# Shaping a minibinder for RNA 2',3'-cyclic phosphodiesterase

Our target is RNA 2',3'-cyclic phosphodiesterase from Bacillaceae.

Here is its sequence: MQLPHYFIAVPLNKECQQWLSSWQEKLKQYFSYKVWPDPLDLHITLKFLGPVSNEVLQPLIQQLRNQNTSFAFNISIQSLGMFGNPRKPRVLWAGIEENNEELSKLQKKVEFACKEQGFKAENRPYRPHITLGKKWLEQKGERTVTSLHENFQDRMNMIVDAFVIFQIHPSKSPKYEVVELFYLNRGD

And here is our starting minibinder: MSYKDMSEEELKKELKDLAELQLDKVDQVGAGNPASYGDIESEETEDEEKYTFPPEGSALLVIIEDDGSMTVTYSNEDEEVTVKLN

Here is the predicted structure of the unmutated complex.
């Protein structure tokens, strides 16, 4: 009896999905995680919405479309990180280059549109990332920072030219469905 | 419709889906900062992670063991049900 759950995110293109899938396969040699998200579900979250009625969703879509003033821009996906308990980090993630001002600006605009529609604002700094693994089970073999850095030094550039609203279908794999697409402006 | 009237298989599916929806927030919003959980209460010991999701007429408690198994308790004014998920 739950309302549908949504979040707003930057989707990844097929090249990045395949590349990060190769990272996930390599990382399975170092770690065992309960969930390795389907490459089709990989994304950069802009705003988590949670349960939303259709009566609230439709005005939010209009607000997002009316305030969509960002231009397309490039990001570099690079480096590995973890968060949670340092001994058994809950989340394993791929990073985005530090100080990407355009991604931060996009997130702020999305946050503002959501706030005007009654969603709670986030007080914390925005820390963009792409979740690769969820819920630590065990480490395989020797844990070394040097070994991870040596094997995950490559990077992938991607153009951000859209953001989407994803609906969450917990029983499916892949579990995220695009329900609305917002193209950024082409610039120049 | 009451969770008490569901078969064990139906109840496990419903509570698993509910828990996964709520944990998706934890995983996406809490990236690198547990304080970002907002109203979600969390507690971690050597052997488990515990999350309490605040009610909107109901409360959901999710306990996750080191082996990845999960215990989900749903409670509201009228009922309380618990399932164990592997």

None of these binders has been made or tested; structures and binding effects alike are predictions.

## 1. L21->M and S36->N

Once L21->M and S36->N are adopted, the binder is predicted to bind more tightly. On its first helix, M21 keeps leucine's contacts with target H5, I168 and P170, and its flexibility may suit that patch. In a loop, N36 still touches target R124 but loses serine's hydrogen bond. We cannot separate the changes, and both enter the reference, our best design so far.

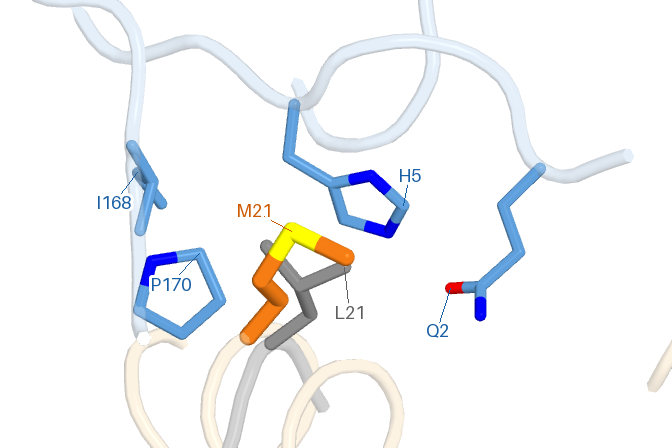
Here is L21->M, old side chain gray and new orange, with target Q2, H5, I168 and P170 in blue. In every panel, a dashed line is a polar contact in that particular model; a bond that most other predictions lack is treated as absent in the text.

## 2. Q22->D and K25->L

With Q22->D and K25->L, binding is expected to fall far below the reference. On the helix, D22 gains a hydrogen bond to target H5, and L25, like lysine, rests against target F48. But the binder shifts, losing contacts with target F7, R124 and N85, which may outweigh the new bond.

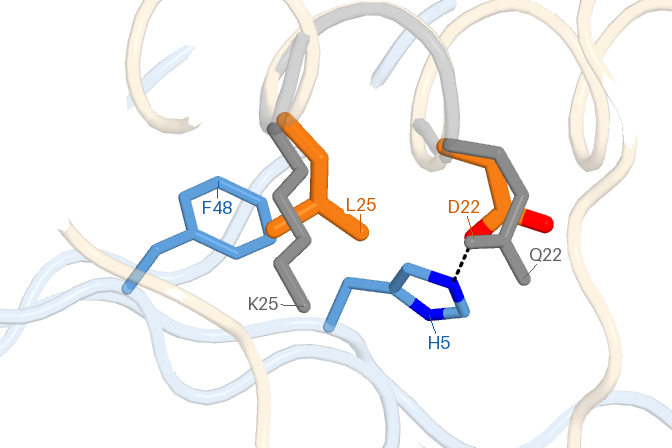
We see Q22->D and K25->L beside target H5 and F48.

## 3. E20->I, M70->E and S75->K

Looking at E20->I, M70->E and S75->K, the predicted verdict is favorable. Where glutamate only grazes target P170, the helix's I20 settles against that nonpolar ring. On the fourth strand, E70 forms a salt bridge with target K34, where methionine has no lasting contact. Position 75 stays off the interface, so the other changes are likelier contributors. We carry all three forward.

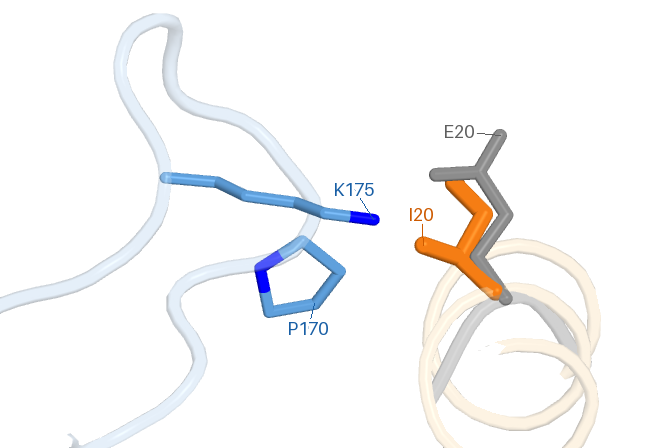
This is E20->I with target P170 and K175.

## 4. E14->R and E70->R

Under E14->R and E70->R, the modelled interface becomes weaker. On the helix, R14 keeps the backbone hydrogen bond to target Q2 and adds contact with target M1. R70, however, replaces the salt bridge to target K34 with neighboring positive charges, a plausible cause.

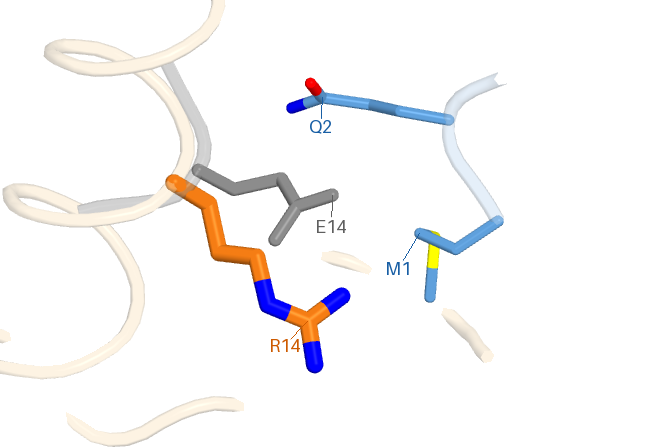
E14->R appears beside target M1 and Q2.

## 5. Y3->R and D24->N

Once Y3->R and D24->N are introduced, the predicted interaction weakens sharply, and the binder cannot be placed reliably. In the reference, loop residue Y3 merely brushes target Q2, while the helix's D24 pairs with target K134 and K175 and hydrogen-bonds to target Y176. Losing that negative charge is our likelier explanation.

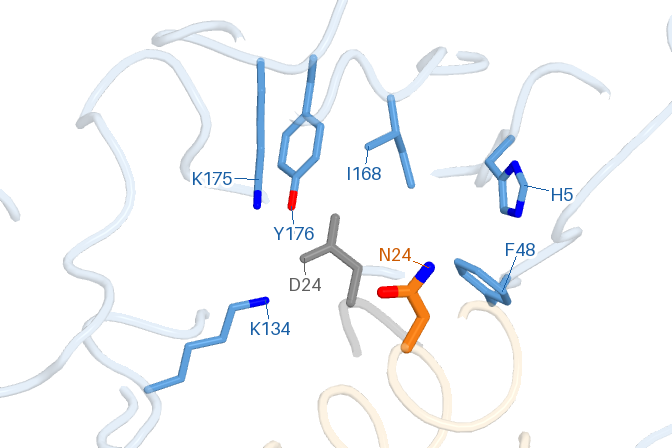
Here is D24->N among target K134, I168, K175 and Y176.

## 6. I20->W and K25->Y

With I20->W and K25->Y in place, the binder is predicted to bind far more loosely. The new rings still meet target P170 and F48, respectively, but binder K13, M21 and Q28 all lose contacts. Perhaps the added bulk disturbs how the helix sits.

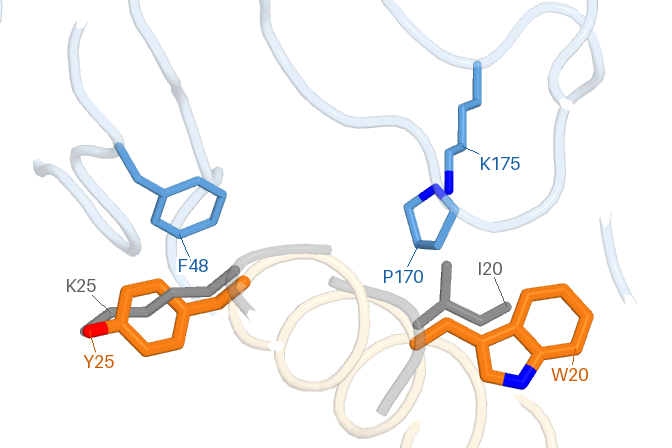
I20->W and K25->Y appear with target F48, P170 and K175.

## 7. K25->S and Q28->K

When we consider K25->S and Q28->K, binding is expected to decrease. S25 still touches target F48. Along the helix, K28 trades glutamine's hydrogen bond to target T45 for one to target Y176, and brings a positive charge near target K134. That repulsion may hurt, as may binder D27 losing its salt bridge to target R90.

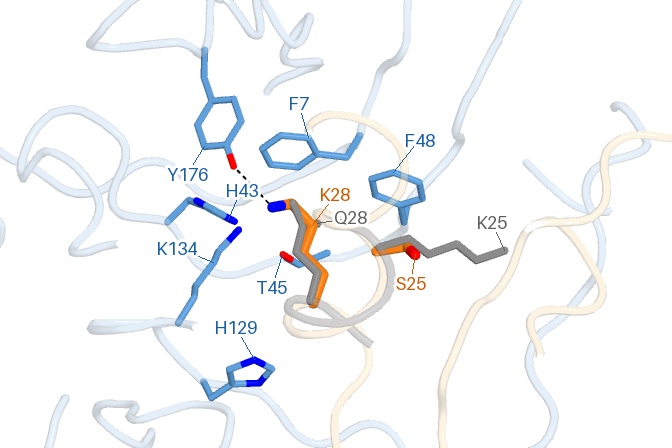
We see K25->S and Q28->K with target F7, T45, F48, K134 and Y176.

## 8. A31->L and P54->N

For the loop changes A31->L and P54->N, the computed verdict is favorable. Alanine only skims target F83 and R127, whereas L31 makes a backbone hydrogen bond with target R90. Binder D27 and Y37 also gain hydrogen bonds, to target H129 and E122 respectively. Position 54 has no lasting contact either way, so the benefit may come from the binder settling differently. This candidate becomes the reference.

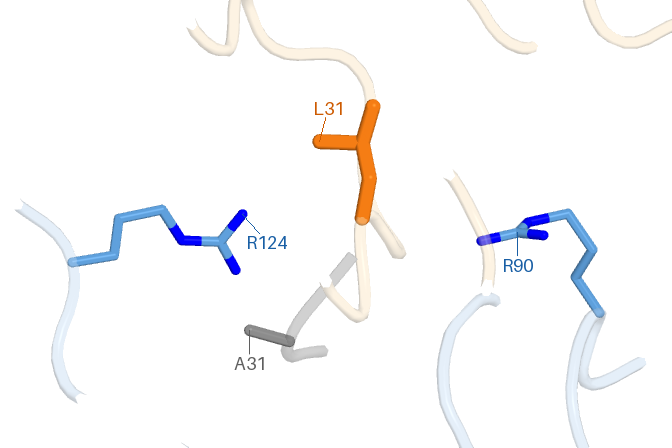
A31->L appears near target R90 and R124, with the old binder laid onto the new pose.

## 9. I20->V and V26->E

Under I20->V and V26->E, both on the helix, the predicted interface becomes much weaker. V20 keeps contact with target P170, and E26 turns a glancing contact with target R90 into a salt bridge. Yet binder E49 loses its salt bridge to target K135, and binder I64 its packing there. A new charge pair may cost more nearby than it earns.

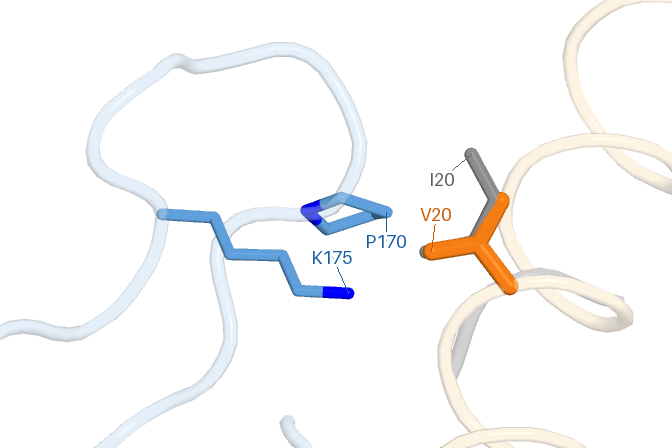
This is I20->V beside target P170 and K175.

## 10. I20->V and E49->D

Once I20->V and E49->D are introduced, the modelled interaction stays about the same, and we keep the reference. V20 again touches target P170. On the second strand, the shorter D49 loses packing against target R90 and K135 but preserves the salt bridge to the latter. Valine seems tolerable, which points to V26->E as the previous candidate's problem.

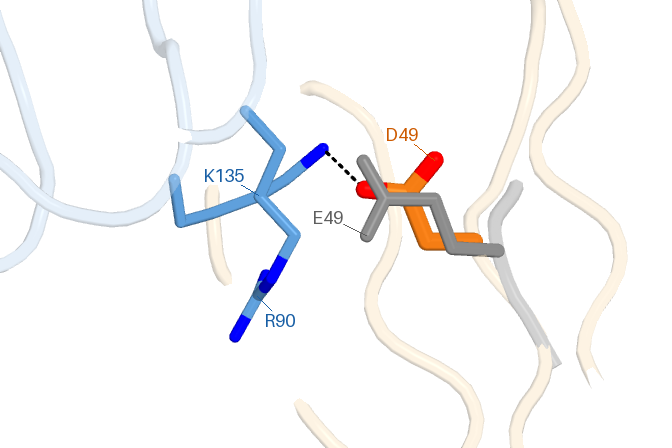
Here is E49->D with target R90 and K135.

## 11. M21->V and K25->I

Given M21->V and K25->I, the binder is expected to hold the target much more loosely. Both positions keep their partners, target H5, I168 and P170 for the first and F48 for the second, but binder D27, Q28 and Y37 lose contacts. Both new side chains branch close to the backbone, which may suit this helix poorly.

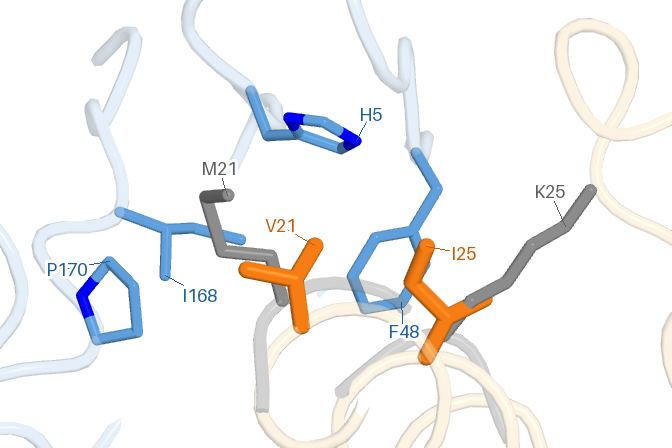
M21->V and K25->I appear with target H5, F48, I168 and P170.

## 12. L18->M and M21->N

With L18->M and M21->N, binding is expected to drop relative to the reference. On the helix, M18 touches target Q2 just as leucine does. The short, polar N21 keeps target H5 but no longer reaches target I168 or P170, suggesting that this patch prefers a longer, nonpolar partner.

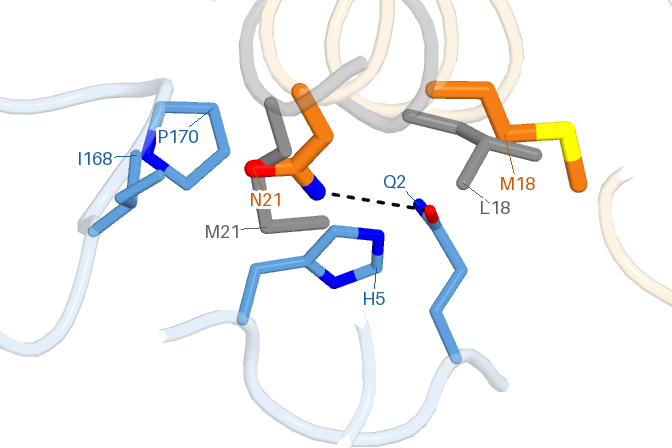
We see L18->M and M21->N with target Q2, H5, I168 and P170.

## 13. Q22->L, N36->T and E49->I

Looking at Q22->L, N36->T and E49->I, the predicted verdict is strongly unfavorable. L22 cannot make the hydrogen bond that glutamine now offers target H5. I49 loses touch with target R90 and K135, salt bridge included. Position 36 has no lasting contact before or after, so the lost polar interactions probably matter most.

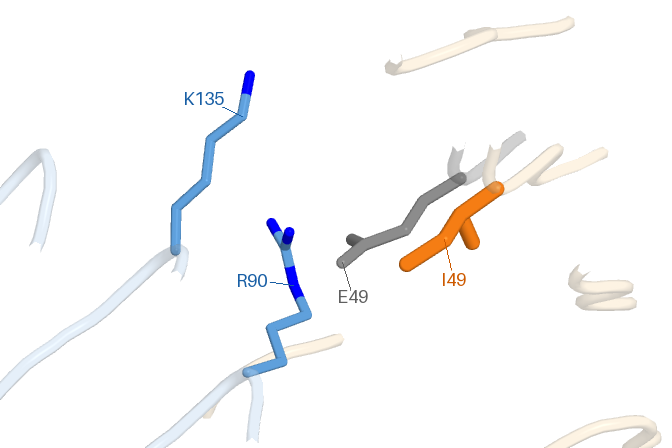
This is E49->I beside target R90 and K135.

## 14. D17->S, K25->R and E44->H

Under D17->S, K25->R and E44->H, the computed interface becomes weaker. R25 stays against target F48 and adds a salt bridge to target E122, while strand position 44 still only brushes target N85. On the helix, S17 keeps target P170 but loses the hydrogen bond to target S171, as does binder K13. Those losses may tip the balance.

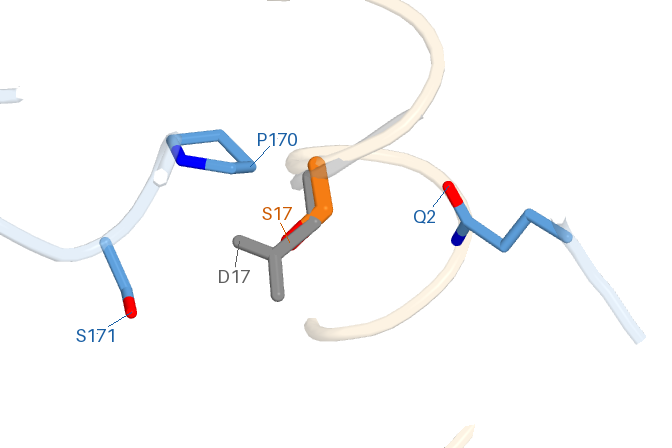
D17->S appears with target Q2, P170 and S171.

## 15. Y3->F and K13->E

Once Y3->F and K13->E are introduced, the predicted interaction weakens. F3 gives up only a faint contact with target Q2, whereas E13 loses lysine's hydrogen bond to target S171. Again, holding that serine seems useful.

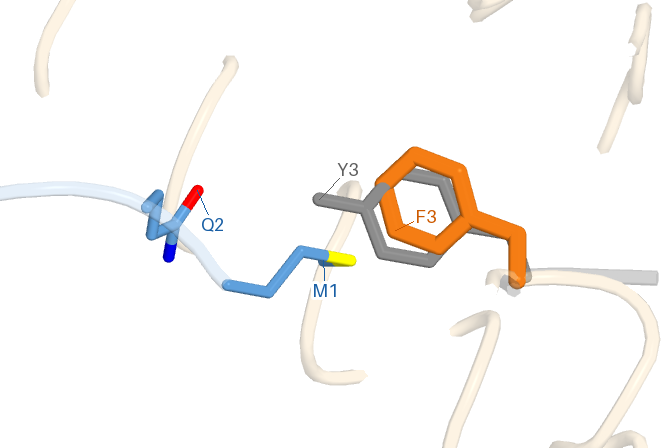
Here is Y3->F near target M1 and Q2.

## 16. D24->S, D27->V and L31->W

With D24->S, D27->V and L31->W, the binder is predicted to bind far more loosely, and no dependable arrangement emerges. We remove the helix's acids that pair with target R90, K134 and K175, which could explain the result, though the bulky loop tryptophan may contribute.

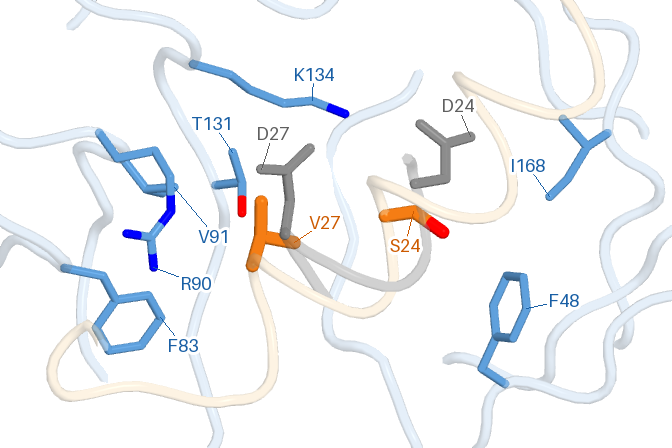
We see D24->S and D27->V among target R90, V91, K134 and I168.

## 17. K25->F, Y37->M and D67->L

When we consider K25->F, Y37->M and D67->L, binding is expected to decrease. F25 maintains contact with target F48, and loop residue L67 engages target L137 more fully than aspartate. In another loop, M37 loses tyrosine's hydrogen bond to target E122 and its packing against target E122 and R124, possibly the greater effect.

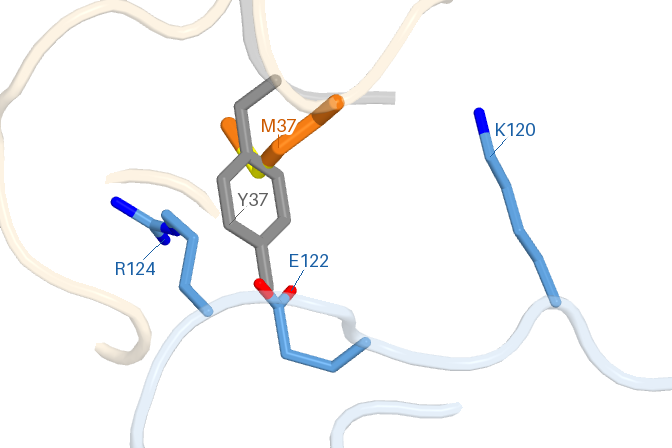
This is Y37->M with target K120, E122 and R124.

## 18. Y3->S and Q28->E

For Y3->S and Q28->E, the modelled verdict is strongly unfavorable. S3 loses only a light touch on target Q2. E28 keeps the hydrogen bond to target T45 but loses glutamine's contacts with target F7 and F48. A charge may be costly to bury beside those rings.

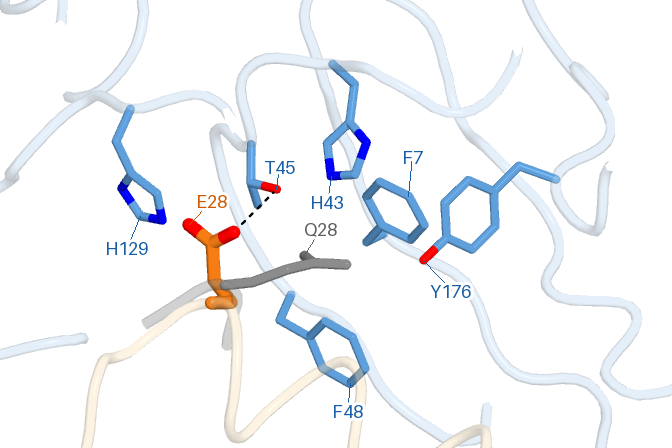
Q28->E appears among target F7, H43, T45 and F48.

## What this target wants

Our best design is candidate 8, predicted to bind far better than the start. It carries E20->I, L21->M, A31->L, S36->N, P54->N, M70->E and S75->K.

Here is its sequence: MSYKDMSEEELKKELKDLAIMQLDKVDQVGLGNPANYGDIESEETEDEEKYTFNPEGSALLVIIEDDGSETVTYKNEDEEVTVKLN

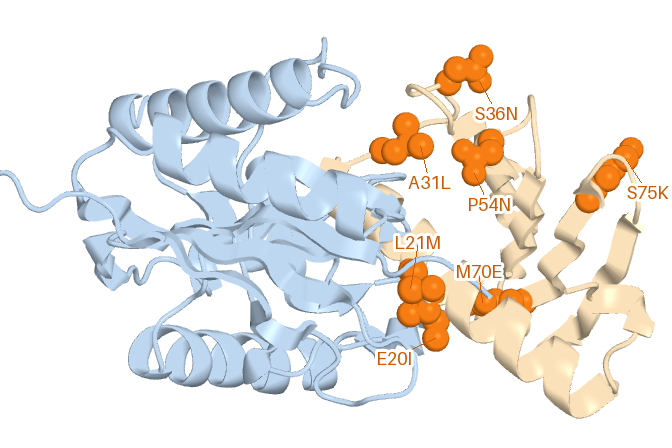
The whole complex shows the target pale blue, the binder pale orange and the changed side chains as orange spheres.

The binder's first helix carries much of the interface. The predictions favor a modest nonpolar residue at 20 and methionine at 21, against the target patch around P170, and acids at 24 and 27, facing target R90, K134 and K175. They favor neutral glutamine at 28 and hydrogen bonding from K13, D17 and Q22. Beyond the helix, they favor L31 and Y37, with acids at 49 and 70 for target K135 and K34.

They discourage removing those acids, adding charge at 26 or 28, shortening 21, and placing large rings at 20 and 25 together. Every candidate replacing binder K25 fares worse, so lysine is the cautious choice. Because the changes always come in groups, each of these preferences remains an inference.